User: A lysine on a strand of the ferrous iron transporter FeoA-like domain-containing protein from Cyanophyceae meets this nanobody through both its charge and its backbone.

Target: MNKIVRTYLRELPVGAIGYIVGYDKIFKGYQGKLLAMGLTPGTQFIVIRQASKYWPIILEVRGNLIKLTQPEADALCIEEED

Starting nanobody: EVQLVESGGGLVQPGRSLTLSCAASGFTVSDYTTGWYRQAPGKQRELVAAIFIGEPVYADSVKGRFTISRDNAKNSIYLQMNSLRPEDTALYYCARGDEAGRTIYWPYWGQGTQVTVSS

Here is the predicted structure of the unmutated complex.
């Protein structure tokens, strides 16, 4: 069985537009928190700041800025919008 | 009472510059995340720039052309817009952010100042 390589949020460039497709099973404990923050499947985001030098990562989601720690960001399954 | 009043908009030709100002009252600008949003007709409001602890952040479409700053003595926030393009045409809003946990949301907005870039 071939393993599909997934794209991580921390790998997207600043300005990238993407959307949430689900949550990583390894990070199950974060799903409730991410839902409460409004990071639900189908939600579009824009990458505002990456973790090249600083955590947290900052996204724009529905007009708000959301700050994500590394485990929170890694728990999101995302697709980049072309 | 928190108030934000934008000024400095106008009609300019492509390639020119404008400076937008935002006079804040009811809070100290250095204590809060503040920023500029814009909305073109028929489009969603979008972030232009924000300033908070650390470095400012910019929308990718304006990076290298626009600069956000603040003047604590005047309790004001500025947006320097260089190399203006027709797609920068929009109503520009100054906003103050509040934090709830890790979310920065925007309960306070100015009324906006219009920037029109056309030949």
């Amino acid at each position: 069985m071939n393993k599909i390589v997934r794209t991580y949020l921390r790998e997207l460039p600043v300005g990238a537009i993407g959307y949430i497709v689900g949550y990583d099973k390894i990070f199950k404990g974060y799903q409730g928190k991410l839902l409460a923050m409004g990071l639900t499947p189908g939600t579009q985001f824009i990458v505002i700041r990456q973790a090249s030098k600083y955590w947290p990562i900052i996204l724009e989601v529905r007009g708000n800025l959301i700050k994500l720690t590394q485990p929170e960001a890694d728990a999101l399954c995302i697709e980049e919008e072309d | 009472e928190v108030q934000l009043v934008e000024s400095g908009g106008g009609l300019v030709q492509p390639g020119r510059s404008l400076t937008l100002s935002c006079a804040a009252s009811g809070f100290t600008v250095s204590d809060y995340t503040t920023g500029w949003y814009r909305q073109a007709p028929g489009k969603q409001r979008e972030l232009v720039a924000a300033i908070f602890i650390g470095e400012p952040v910019y929308a990718d479409s304006v990076k290298g052309r626009f600069t956000i700053s603040r003047d604590n003595a005047k309790n004001s926030i500025y947006l320097q817009m260089n190399s203006l393009r027709p797609e920068d045409t929009a109503l520009y809003y100054c906003a103050r952010g509040d934090e709830a946990g890790r979310t920065i949301y925007w309960p306070y907005w100015g009324q906006g100042t219009q920037v029109t870039v056309s030949s």

How do they fit together?

Reply: That is target Lys67, on the strand that pairs with the binder's CDR3 loop. All structures and outcomes here are computed, with no experiment to confirm them. Numbering is sequential along each chain, not by antibody convention. Each design mutates the template, the best binder so far.

User: Binder Trp106 rests on target Leu65 and hydrogen-bonds to the Gly63 backbone. What does Trp106His do?

Reply: It is predicted to destabilize the complex greatly, and no reliable pose emerges. Histidine's smaller ring probably cannot cover the leucine and also reach that backbone.

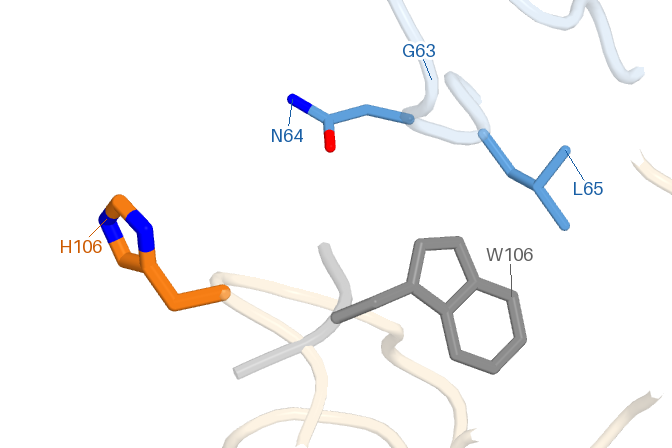
Trp106His laid onto the template's pose, old side chain gray and new orange, with target Gly63, Asn64 and Leu65 in blue. Each close-up shows one of several predicted models, with close polar atoms joined by dashes; the text goes by what most predictions agree on, which may be fewer bonds.

User: And Thr103Val, where the threonine lies against target Asn64?

Reply: This design outperforms in silico and becomes the template. Valine contacts target Met37 and Ile66, nonpolar neighbors that likely prefer its methyl to a hydroxyl. Binder Arg102 also settles against target Glu72.

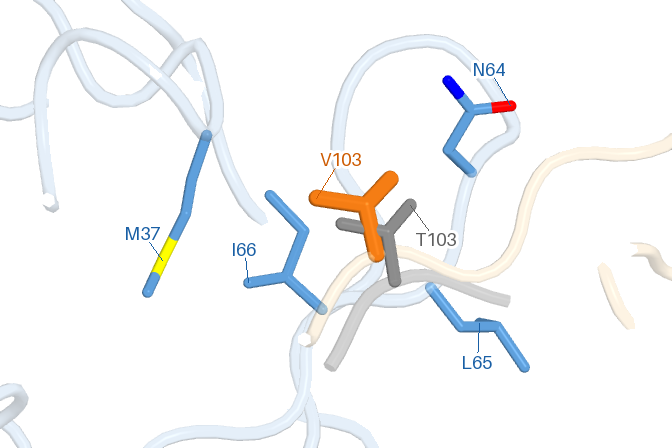
Thr103Val with target Met37, Asn64 and Ile66.

User: Binder Ile104 pairs backbones with target Leu65 and touches both it and Lys67. What about Ile104Gln?

Reply: It underperforms badly in silico, with no dependable placement. A polar amide is presumably a poor partner for leucine.

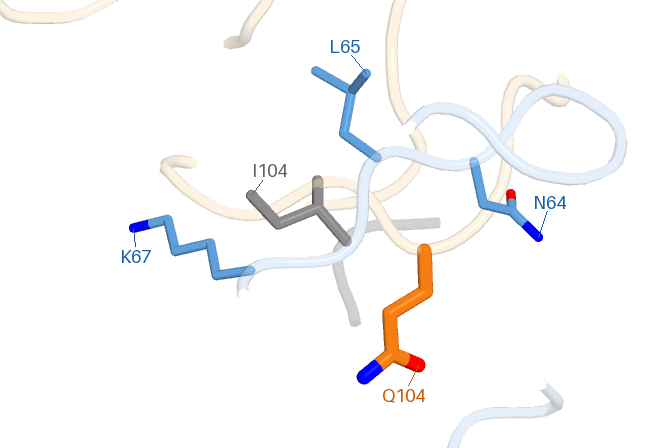
Ile104Gln with target Leu65 and Lys67.

User: What if Val103Leu replaces the valine touching target Met37 and Ile66?

Reply: The mutation is predicted to destabilize the complex. Leucine keeps Ile66 but trades Met37 for Asn64, suggesting that shape matters alongside hydrophobicity.

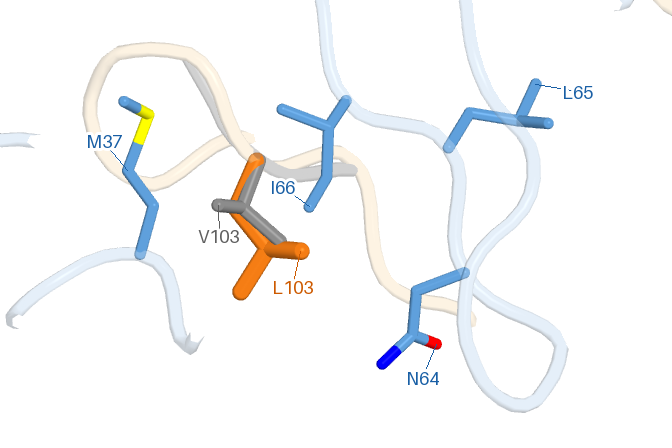
Val103Leu with target Met37, Asn64 and Ile66.

User: Binder Glu99 forms a salt bridge with target Lys67. How does Glu99Lys fare?

Reply: Strong destabilization is predicted, and the binder finds no convincing pose. Reversing the charge likely turns attraction into repulsion.

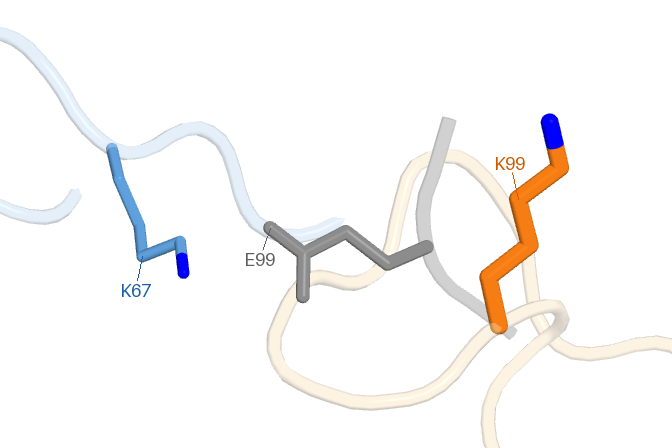
Glu99Lys laid onto the template's pose beside target Lys67.

User: Binder Arg102 touches target Met37, pairs backbones with Lys67 and forms a salt bridge with Glu72, while sitting near the like-charged Lys33. What about Arg102Phe?

Reply: It underperforms by a wide margin in silico. Phenylalanine keeps the backbone bond and meets Lys33 and Met37, but the rigid ring apparently cannot make up for the lost salt bridge.

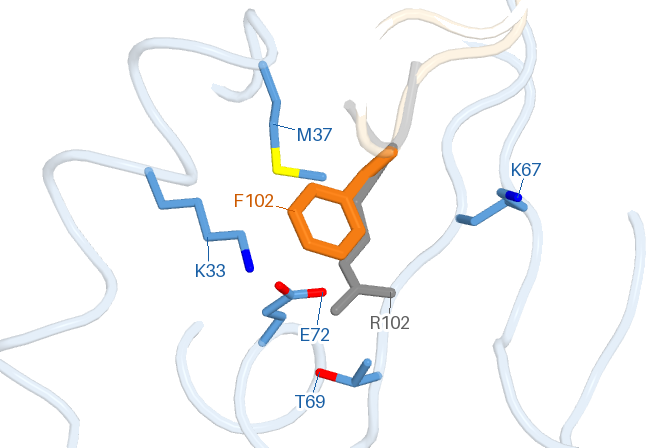
Arg102Phe with target Lys33, Met37, Lys67 and Glu72.

User: Binder Tyr105 only grazes target Asn64. What comes of Tyr105His?

Reply: Predicted stability is essentially unchanged, so the template stays. Histidine hydrogen-bonds to Asn64 while binder Arg102 loses its packing against target Glu72, and the two may offset each other.

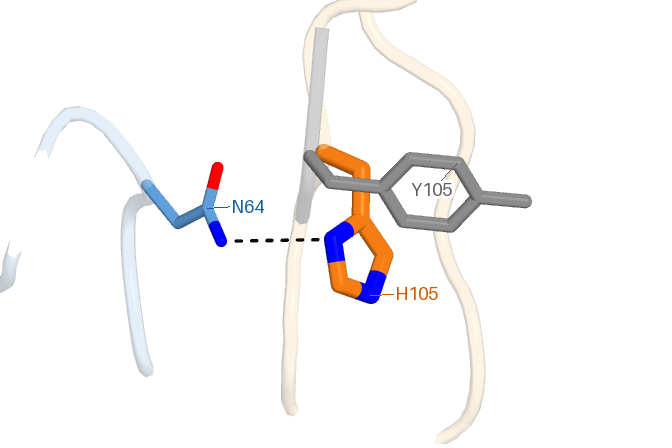
Tyr105His with target Asn64.

User: And Tyr105Arg, at that same light contact?

Reply: It is predicted to stabilize the complex and joins Val103 in the template. Arginine lies against target Asn64, perhaps helped by its flexibility. Target Lys67 gains contact with binder Phe52 and loses it with Ile104, and binder Arg102 stops packing against target Glu72, so the benefit may be partly indirect.

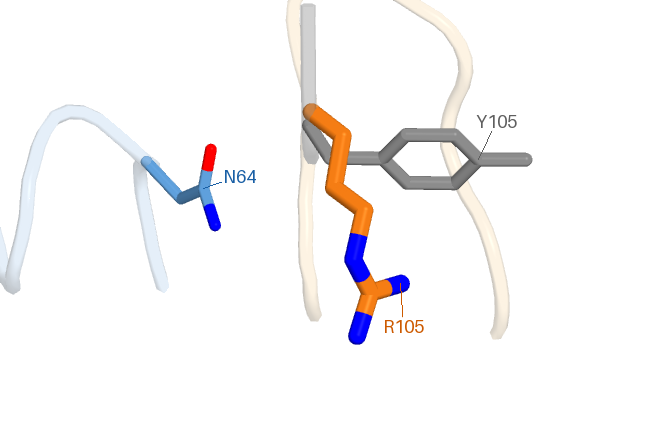
Tyr105Arg with target Asn64.

User: Binder Val103 still touches target Met37 and Ile66. How does Val103Leu do on this template?

Reply: Here it underperforms severely in silico. Leucine again swaps Met37 for Asn64, and binder Trp106 loses its hydrogen bond to target Gly63. The longer side chain may displace the loop.

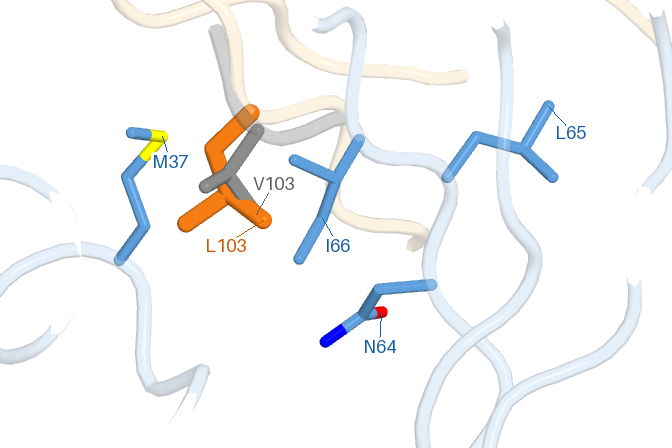
Val103Leu with target Met37, Asn64, Leu65 and Ile66.

User: Arg102Gly removes the side chain beside target Lys33, Met37 and Glu72. What happens?

Reply: The design outperforms in silico, and Gly102 is carried forward. The backbone bond to target Lys67 survives, and binder Glu99 now packs against that lysine. Shedding bulk and the repulsion from Lys33 plausibly outweighs losing the salt bridge.

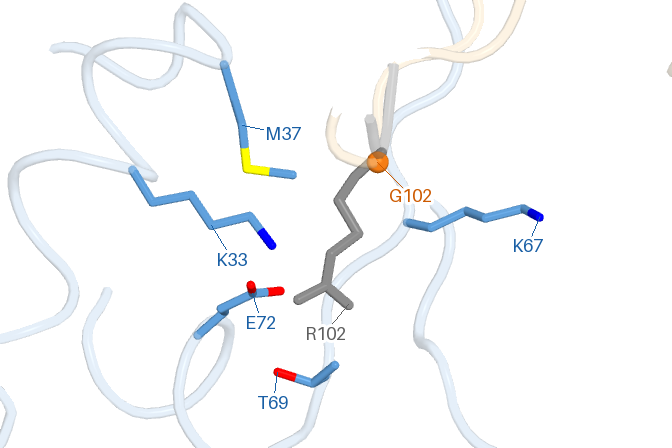
Arg102Gly with target Lys33, Met37, Lys67 and Glu72.

User: That glycine makes only the backbone bond to target Lys67. What does Gly102Tyr do?

Reply: It is predicted to destabilize the complex sharply. Tyrosine keeps the bond and reaches target Met37, but binder Phe52 and Asp60 lose touch with target Lys67 and Gly15, respectively. Accommodating the ring may shift the whole binder.

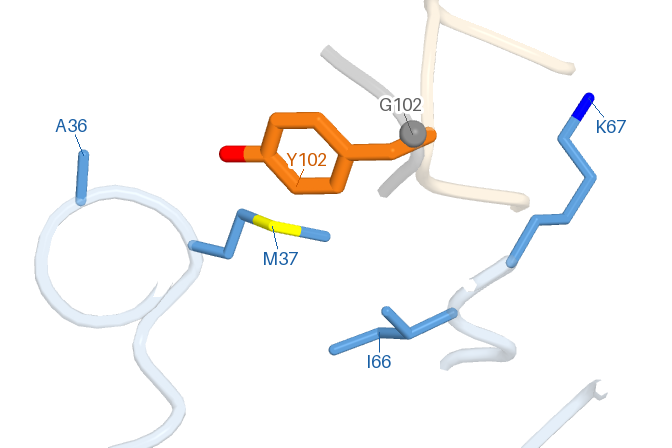
Gly102Tyr with target Ala36, Met37, Ile66 and Lys67.

User: And Gly102Ser, at the same backbone contact?

Reply: Serine underperforms in silico. It retains the bond and touches target Met37, while binder Phe52 and Glu99 stop packing against target Lys67. Even a small side chain seems to disturb the fit.

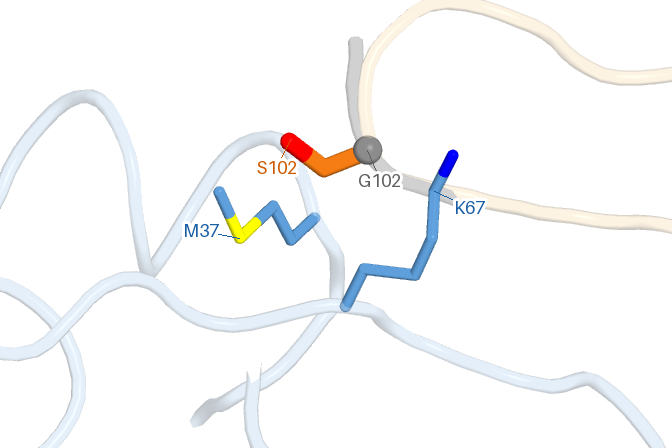
Gly102Ser with target Met37 and Lys67.

User: Binder Glu99 has both packing and a salt bridge with target Lys67. What about Glu99Gln?

Reply: The prediction is a heavily destabilized complex. Glutamine offers Lys67 only a hydrogen bond, and binder Val103 loses target Ile66. Together with Glu99Lys, this suggests the negative charge itself matters.

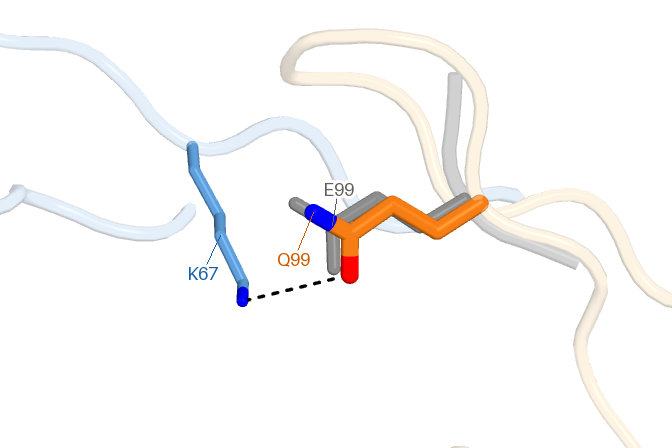
Glu99Gln with target Lys67.

User: Binder Ile104 rests on target Leu65 and pairs with its backbone. How does Ile104Leu compare?

Reply: It greatly underperforms the template in silico. The contacts are unchanged and do not explain why. Isoleucine's branching near the backbone may better support a strand conformation.

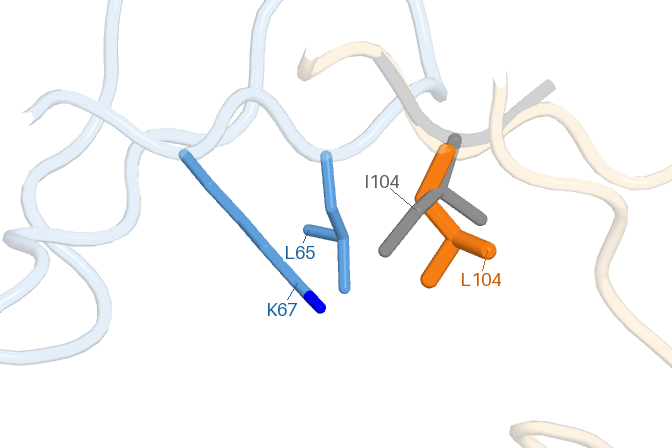
Ile104Leu with target Leu65 and Lys67.

User: What about Ile104Lys, at that contact with target Leu65?

Reply: This is predicted to destabilize the complex severely, leaving no trustworthy pose. A positive charge probably sits badly beside target Leu65 and Lys67.

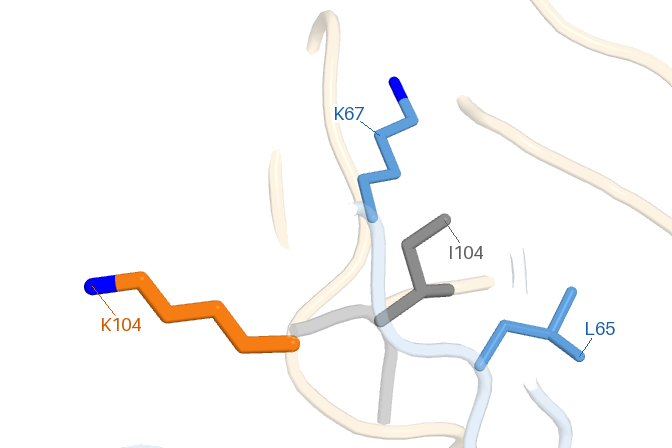
Ile104Lys laid onto the template's pose beside target Leu65 and Lys67.

User: And Ile104Tyr, replacing the same partner of target Leu65?

Reply: It underperforms in silico. Tyrosine keeps both Leu65 interactions and adds packing and a hydrogen bond with target Lys67, but binder Glu99 loses its hold on that lysine, salt bridge included. The tyrosine appears to displace a better partner.

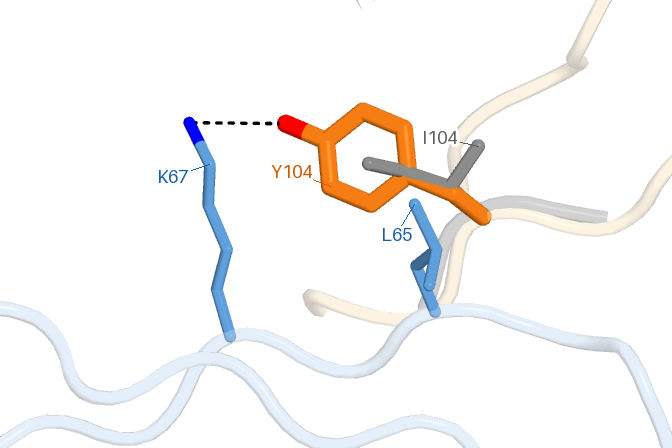
Ile104Tyr with target Leu65 and Lys67.

User: What does Gly102Trp do where the glycine pairs backbones with target Lys67?

Reply: A large destabilization is predicted. Tryptophan keeps the bond and touches target Lys33, Ala36 and Met37, yet binder Val103 loses target Met37 and Ile66, and binder Phe52 loses target Lys67. The ring likely crowds out more useful packing.

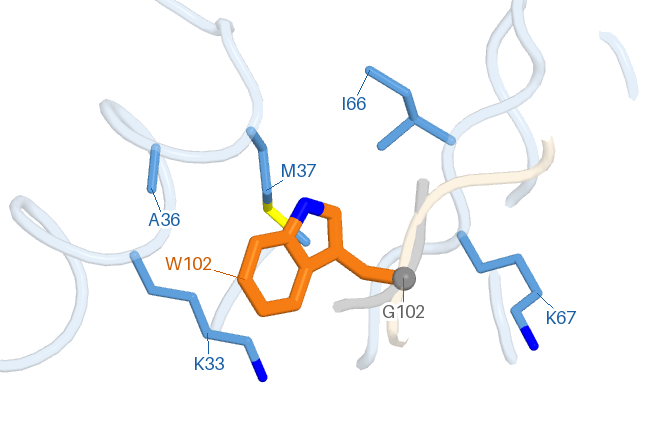
Gly102Trp with target Lys33, Ala36, Met37, Ile66 and Lys67.

User: Binder Trp106 still covers target Leu65 and bonds to the Gly63 backbone. How does Trp106Met fare?

Reply: The design underperforms in silico. Methionine preserves the Leu65 contact but cannot donate the hydrogen bond, which probably accounts for the loss.

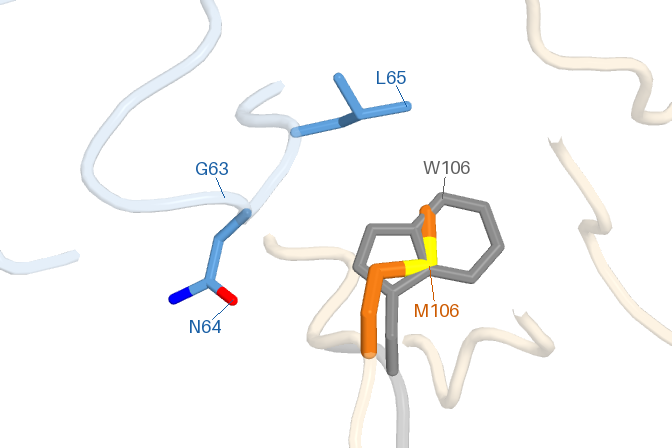
Trp106Met with target Gly63, Asn64 and Leu65.

User: Which design ranks highest overall?

Reply: Thr103Val/Tyr105Arg/Arg102Gly, which far outperforms the starting nanobody in silico and has a confidently predicted interface.

Its sequence: EVQLVESGGGLVQPGRSLTLSCAASGFTVSDYTTGWYRQAPGKQRELVAAIFIGEPVYADSVKGRFTISRDNAKNSIYLQMNSLRPEDTALYYCARGDEAGGVIRWPYWGQGTQVTVSS

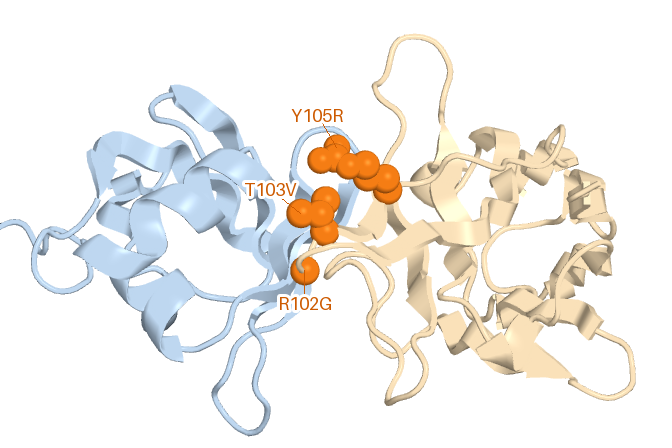
The whole complex, target pale blue and binder pale orange, with the Thr103Val/Tyr105Arg/Arg102Gly changes as orange spheres.

User: What does this target want from a binder?

Reply: The predictions favor a CDR3 that pairs backbones with target Lys67 and Leu65 through binder positions 102 and 104. They prefer glycine at 102, compact nonpolar valine at 103 against target Met37 and Ile66, and isoleucine at 104. Around these, they favor a negative charge at 99 for target Lys67, arginine at 105 along target Asn64, and tryptophan at 106 to cover target Leu65 and bond to Gly63.

Binder Tyr37, Leu47, Phe52, Glu55, Val57 and Asp60 complete the modelled interface, though no mutation tests them.

The predictions disfavor aromatic rings at 102, leucine at 103 or 104, polar or charged side chains at 104, a neutral or positive residue at 99, and smaller replacements at 106. They also weigh against adding contacts at the expense of the Glu99 salt bridge or the packing of Val103.